# Side-chain changes in a nanobody against a Fusobacterium DUF4878 protein

Target, a DUF4878 domain-containing protein from Fusobacterium (possibly one domain of it): MKKIFILMILGIFLTSCSNIGKREEITLKEKESLIVLIEDIKNNLQKGETELLEKTLIPSIRNNFAKDEIQNINFSKVNIFNSKPKFLGERATNIVGFNVQSSTIYYEVEYQLKNEEWKIVKFKERRR

Starting nanobody, numbered sequentially along the chain: EVQLVESGGGLVQAGGSLRLSCVASGIPIFIHRMAWYRQPPGNERDWVATIILLFINYADSVKGRFTVSRDNAKNTLYLQMNSLEPEDTATYYCWDKNNNIWGQGTLVTVSS

Computed backbone of the complex, before any changes:
Amino acid sequence: MKKIFILMILGIFLTSCSNIGKREEITLKEKESLIVLIEDIKNNLQKGETELLEKTLIPSIRNNFAKDEIQNINFSKVNIFNSKPKFLGERATNIVGFNVQSSTIYYEVEYQLKNEEWKIVKFKERRR
Amino acid sequence: EVQLVESGGGLVQAGGSLRLSCVASGIPIFIHRMAWYRQPPGNERDWVATIILLFINYADSVKGRFTVSRDNAKNTLYLQMNSLEPEDTATYYCWDKNNNIWGQGTLVTVSS
């Protein structure tokens, strides 16, 4: 009886633990941490600082990151804007725009919460 | 009005290098979707590389040999071409996808 009861308790805990890594909902604090990260990236870019964006990109995206060519841009003169993130579990998506006068570049951006950190897992240019 | 003018083409031996320039007027090119294309004699235009603000992408056939760069002060896009092969012989164009404007092209001939 004691062994069966322990196994039932362990089975319940293991089931609960196995769901933690693929949660269908995340906390308000976790959602807010993405919003803060996006604002920090934007503010750093406008100061000419690319390191936060670069480290937030996953390696496959980072490999195409044009660091040297970006460093020649005065981002203080660029309007950087984003849509509110749409959350689906530990993933989120938004649109990020870069505007100078009548010229705008839009990116579709996907984010993944992993190990209590947000990573950018897609950063794709779009028409609008 | 937006204008793109390519230069730097010429005759080069296989294994050699050339640097192409695309001087833009009327727009700050860093905020436009810019690309290099090439048209081999008797063939269609082929994509070479794209630079769109934060990212550069290359065709597999030129990766590691060709490098895109940009000088914002000169409003100029560059294509550094190293380890040239006869198959790289083409007219090279820069393209502003935002306005759908092409330069006149610059001819690159790679002799064996």

All structures here were computer models, and every effect on binding was predicted from them rather than measured.

## L53N

Mutant L53N was predicted to be strongly affinity-lowering. In the starting design, which served as the first working design, L53 of the nanobody's CDR2 lay against the target's F75, F98 and Y107. With asparagine there, no reliable complex could be modelled. An amide is similar to leucine in size but needs hydrogen-bond partners, so it likely suited this aromatic patch poorly.

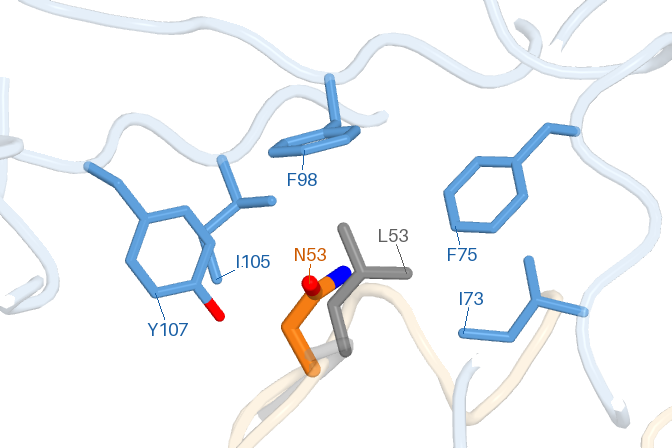
Close-up of L53N near target F75, F98 and Y107, with the old side chain in gray, the new one in orange and target residues in blue. Throughout, dashed lines are the polar contacts of just the one model drawn; the text counts only contacts that most of the models share.

## R33S

Relative to the working design, R33S seemed in the model to leave complex formation unaffected. R33 in CDR1 had formed a salt bridge with the target's E125, but also sat near the like-charged target R127. Serine hydrogen-bonded to E125 instead, and the nanobody's K97 picked up a salt bridge to it. That may have compensated for losing the arginine, but with no net gain the change was not kept.

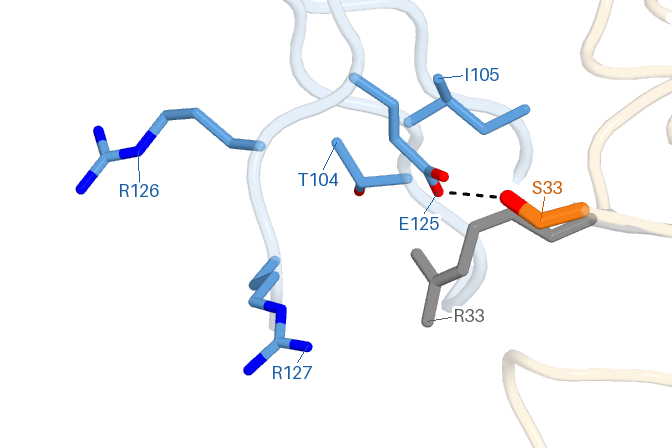
R33S beside target E125, R126 and R127.

## N98M

N98M probably made no difference to binding, going by the prediction. N98 in CDR3 had no steady contact with the target, whereas methionine reached the target's I105. The added hydrophobic contact was apparently worth little, and asparagine stayed.

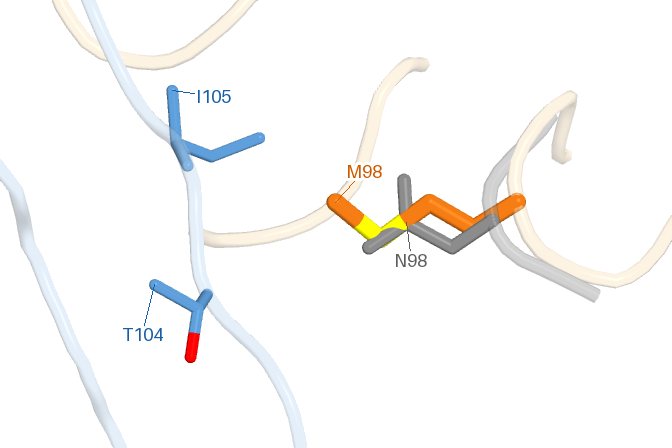
N98M with target T104 and I105.

## R33K

With R33K in place, predicted binding stayed level. Lysine preserved the salt bridge to the target's E125 and no longer crowded the target's R127. Since serine had done about as well, a positive charge at this position looked optional. The working design kept R33.

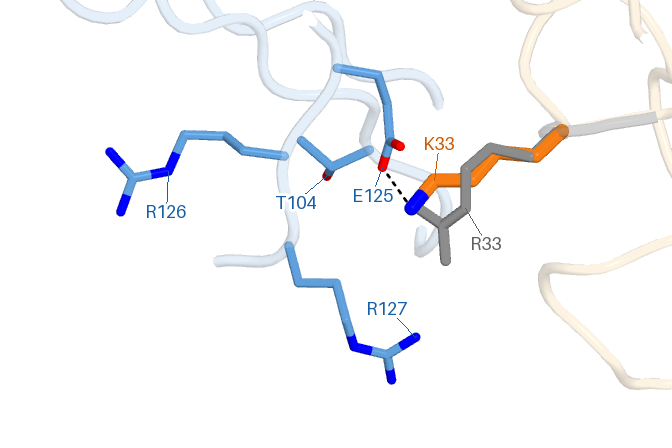
R33K alongside target E125 and R127.

## I31Y+R33N

Mutant I31Y+R33N came out as strongly affinity-lowering in the prediction. I31 in CDR1 had rested on the target's strand residues F98, V100 and S103, while R33 paired with target E125. The mutant gave no trustworthy placement on the target. Given the tolerance already seen at position 33, the bulky tyrosine was the likelier culprit, though neither change was tried alone.

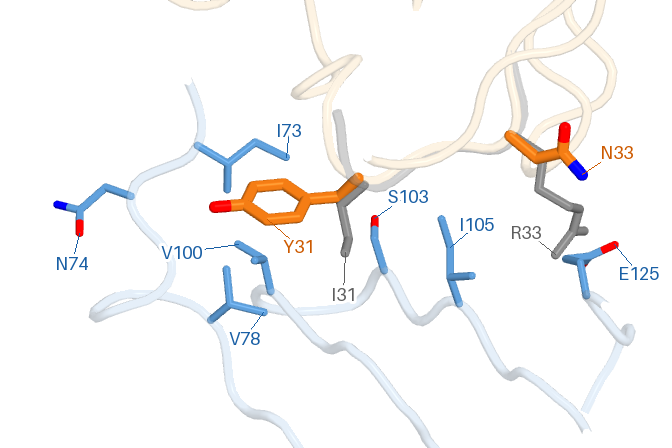
I31Y+R33N laid onto the earlier design's pose, with target V78, V100, S103, I105 and E125.

## I31Q+F55V

Compared with the working design, I31Q+F55V was predicted to heavily disfavor complex formation. F55 in CDR2 had filled a largely hydrophobic site made of the target's L57, I61, N64, F65, Y107 and F123. Valine could hardly fill the same space, and glutamine put a polar group where I31 had met target F98 and V100. No convincing complex emerged, and either change could have been responsible.

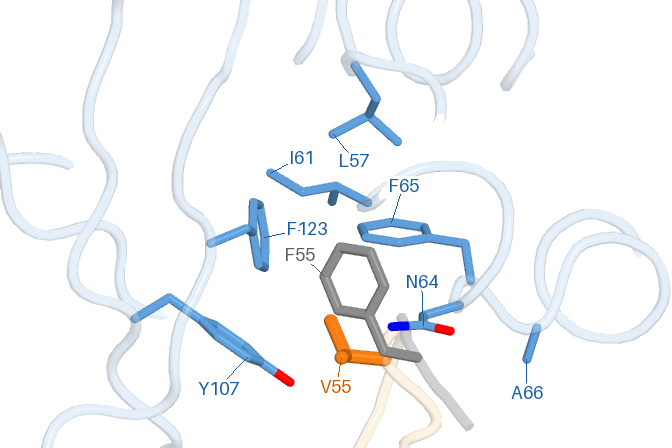
F55V among target L57, I61, N64, F65, Y107 and F123.

## L54V

L54V probably impaired binding severely, according to the model. L54 in CDR2 had nestled against the target's I70, F98, Y107 and F123, with its backbone hydrogen-bonded to target A66 and Y107. The valine mutant could not be placed with confidence. Valine is also hydrophobic, but it is shorter and branches next to the backbone, so reach and shape presumably mattered here.

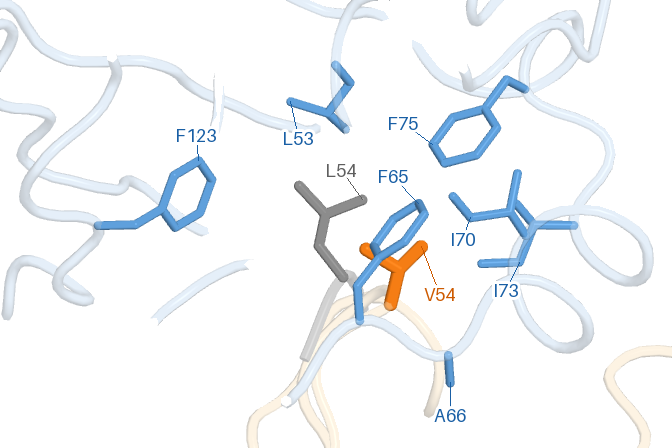
L54V with target F65, A66, I70, F75 and F123.

## I56N

With I56N in place, predicted binding fell. I56 in CDR2 had made a backbone-to-backbone hydrogen bond with the target's N64 and leaned on target A66 and E69. Asparagine kept the hydrogen bond but lost that packing, which suggested that the isoleucine side chain made a contribution of its own.

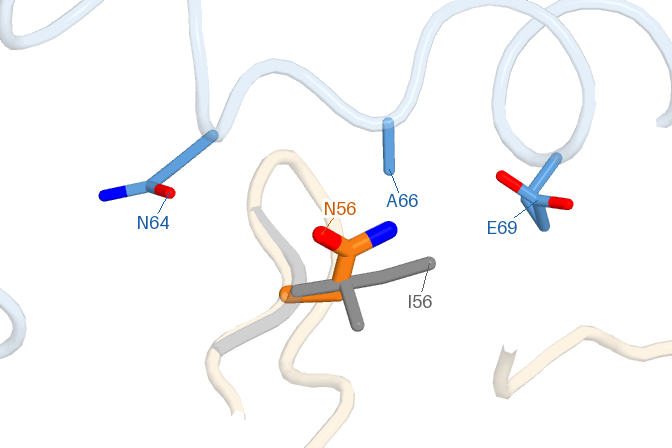
I56N next to target N64, A66 and E69.

## I56F

Mutant I56F was computed to be sharply affinity-lowering. The ring lay against the target's N64, F65 and A66, but the backbone hydrogen bond to N64 and the contact with target E69 were gone. Nearby, the nanobody's I52 lost its backbone hydrogen bond to target Y107, and its L54 changed partners. The extra bulk seemed to have unsettled CDR2, at a greater cost than asparagine.

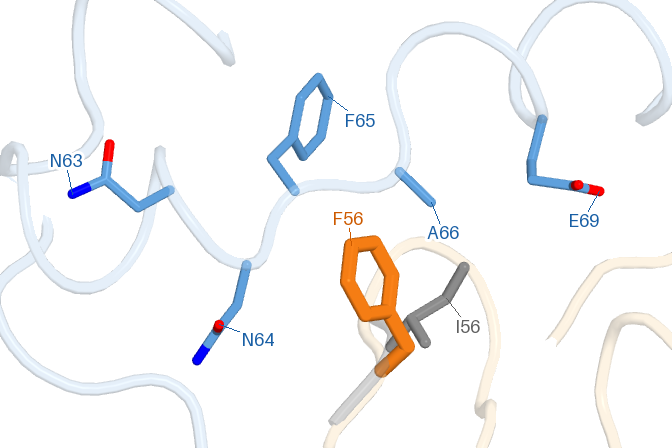
I56F with target N64, F65, A66 and E69.

## F30L+L54I

Against the working design, F30L+L54I seemed to strongly disfavor complex formation in the model. F30 in CDR1 had covered the target's I73, V78 and V100, of which leucine kept only I73. Isoleucine at 54 retained the backbone bond to target A66 and touched F65 and I70, but lost the target's F98, Y107 and F123. Like valine, it branches beside the backbone, which may again have hurt, although F30L could have shared the blame.

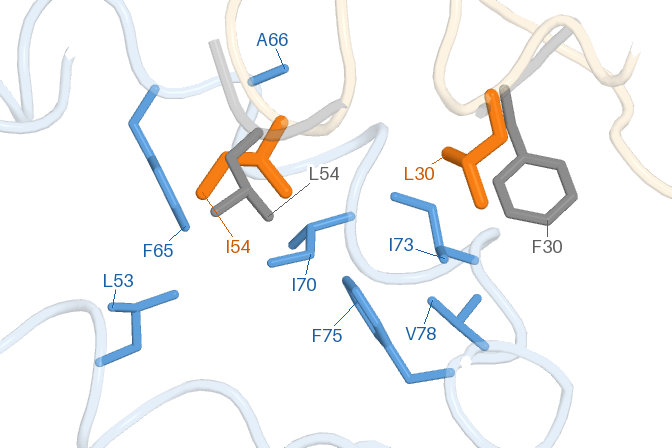
F30L+L54I with target F65, A66, I70, I73, F75 and V78.

## F30I

F30I probably improved binding, by the model's estimate, and it became the working design. Isoleucine gave up phenylalanine's contacts with the target's I73 and V100, kept V78 and gained F75. The nanobody also shifted on the target. Its P28 now met target V100 and S103 and its I31 reached target V78, while its R33 drew back from target E125 and R127.

The compact side chain may have let CDR1 settle more favorably, so the gain need not have come from residue 30's own contacts. Leucine had been tried there only with L54I, which prevented a clean comparison.

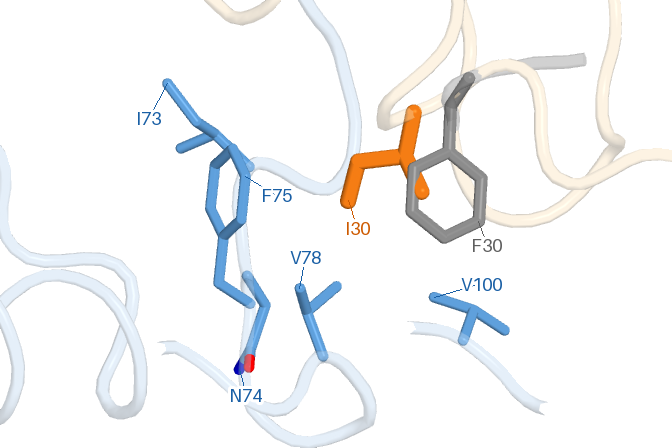
F30I near target I73, F75, V78 and V100.

## I52V+N57Y

With I52V+N57Y added to F30I, predicted binding rose, and both changes joined the working design. In CDR2, I52 had rested against the target's Y107, which the shorter valine only grazed. N57 had hydrogen-bonded to the target's N64, and tyrosine lay against that residue instead. The ring's broader surface may have helped, or valine may have eased the loop's fit, but the contacts did not settle which.

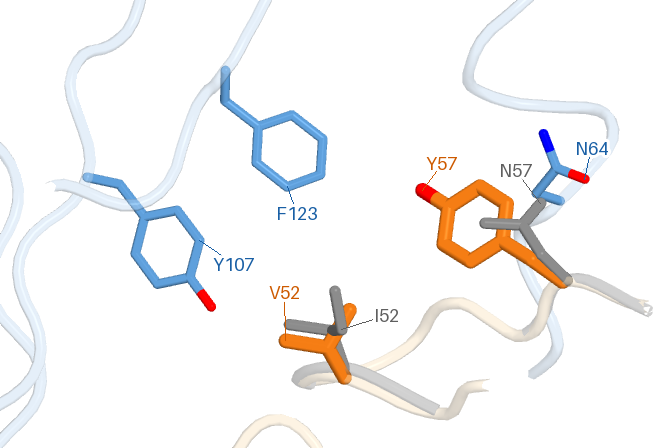
I52V+N57Y with target N64, Y107 and F123.

## N98S

Mutant N98S was predicted to be affinity-lowering. In the working design, the nanobody's N98 had by now come to touch the target's I105 and hydrogen-bond to target E125. Serine, probably too short, lost the bond and scarcely reached I105. Methionine had been neutral here, but it had kept enough reach for I105 and had been tried before N98 had any steady contact to lose.

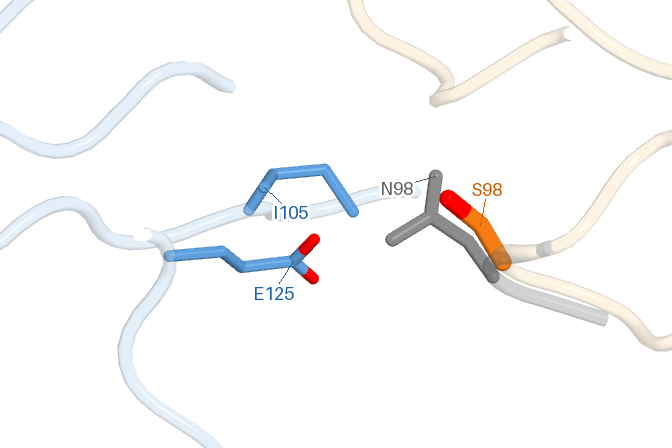
N98S beside target I105 and E125.

## I31L

Relative to the working design, I31L appeared to greatly disfavor the modelled complex. I31 had fitted among the target's V78, F98, N99, V100, S103 and I105. Leucine kept F98, N99 and V100 but lost the rest, and the nanobody's P28 and N98 lost contacts too. Since the two side chains are isomers, the result pointed to a need for isoleucine's particular shape, consistent with the poor showing of the tyrosine and glutamine double mutants.

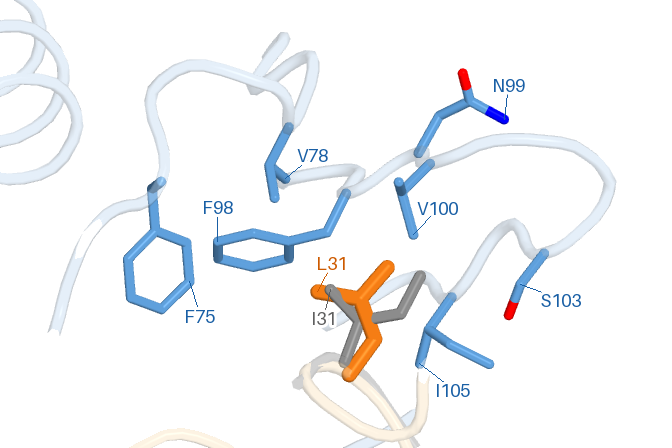
I31L among target V78, F98, V100, S103 and I105.

## H32F+Y57F

H32F+Y57F probably impaired binding, as modelled. H32 in CDR1 had hydrogen-bonded to the target's S103 and touched target I105. Phenylalanine touched both but could not make the bond. At position 57, phenylalanine lay against target N64 much as tyrosine had. The missing histidine bond was the more visible explanation, though a role for the tyrosine hydroxyl could not be excluded.

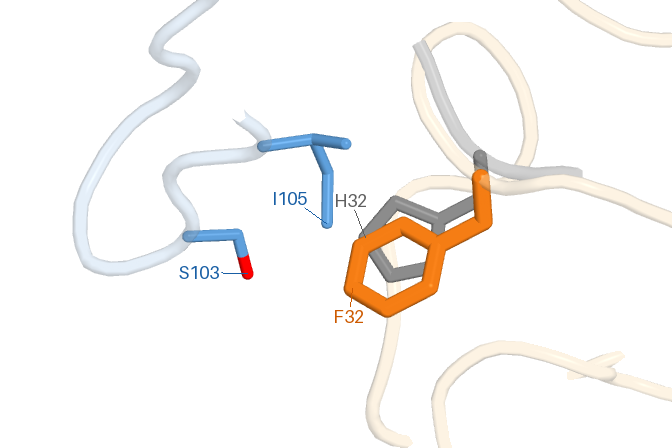
H32F with target S103 and I105.

## P28V

With P28V in place, predicted binding fell steeply. P28 in CDR1 had sat against the target's V100 and S103, and valine kept only V100. The effect spread along the loop: the nanobody's I30 swapped target F75 and V78 for I73, and its I31 lost V78 as well. Proline restricts the backbone, so it may have been holding CDR1 in the shape these contacts required.

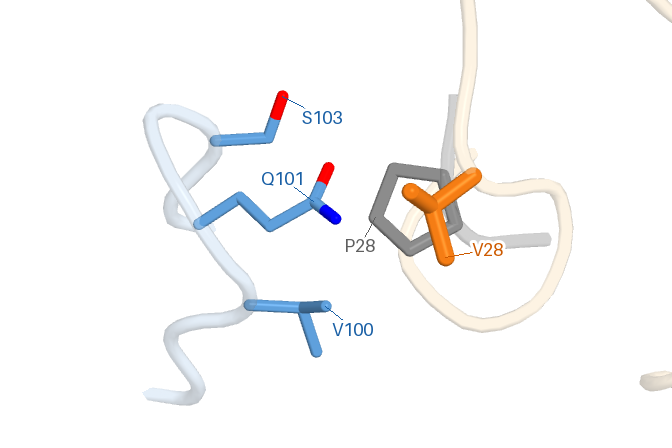
P28V near target V100, Q101 and S103.

## R33Y+F55Y

Mutant R33Y+F55Y was predicted to be severely affinity-lowering. R33 had only brushed the target's E125 in the working design, whereas F55 was lodged among target L57, I61, N64, F65 and F123. The mutant yielded no dependable model of the complex. A hydroxyl pushed into that mostly nonpolar site was a plausible cause, but a bulky ring at position 33 could also have interfered.

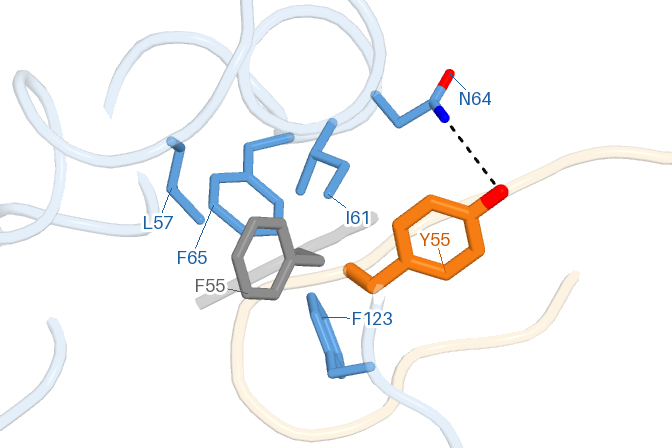
F55Y among target L57, I61, N64, F65 and F123.

## The resulting design and what the predictions favored

The best design overall was F30I+I52V+N57Y, which was predicted to bind better than the start and had a confidently modelled interface.

Its sequence: EVQLVESGGGLVQAGGSLRLSCVASGIPIIIHRMAWYRQPPGNERDWVATIVLLFIYYADSVKGRFTVSRDNAKNTLYLQMNSLEPEDTATYYCWDKNNNIWGQGTLVTVSS

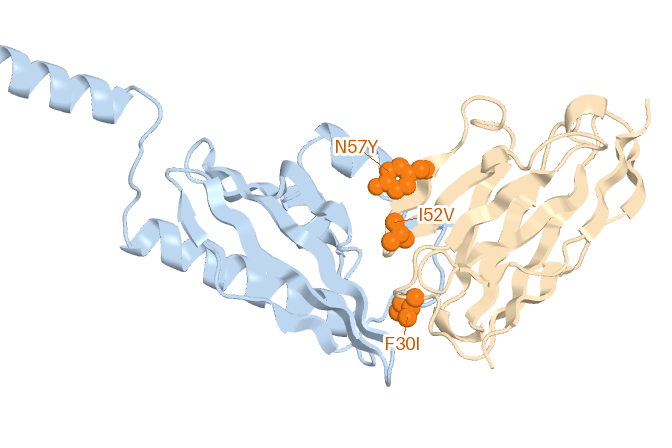
The whole final complex, with the target in pale blue, the nanobody in pale orange and the side chains that differ from the start as orange spheres.

The predictions favored closely fitted hydrophobic side chains in CDR2. That meant L53 against the target's F98 and Y107, L54 against its F65, I70, I73 and F75, and F55 in the site around its L57, I61 and F123. A medium aliphatic residue, I56, suited the target's A66 and E69 and allowed the backbone bond to target N64. V52 and Y57 were favored as a pair.

In CDR1, the models preferred P28 by the target's V100 and S103, I30 against its F75 and V78, and I31 on the strand surface around its F98 and V100. Polar side chains looked useful where they had a partner: H32 with target S103, on the evidence of a double mutant, and N98 with target E125. Position 33 accepted serine or lysine in the starting design with no predicted gain.

What the predictions argued against was putting amides at the nanobody's hydrophobic positions 53 and 56, an aromatic ring at 56, a shorter side chain at 98, or valine in place of P28. Replacing F55 also fared badly, though only in double mutants. Even conservative swaps such as L54V and I31L carried large predicted costs, so this target appeared to want hydrophobic side chains of the matching length and branching.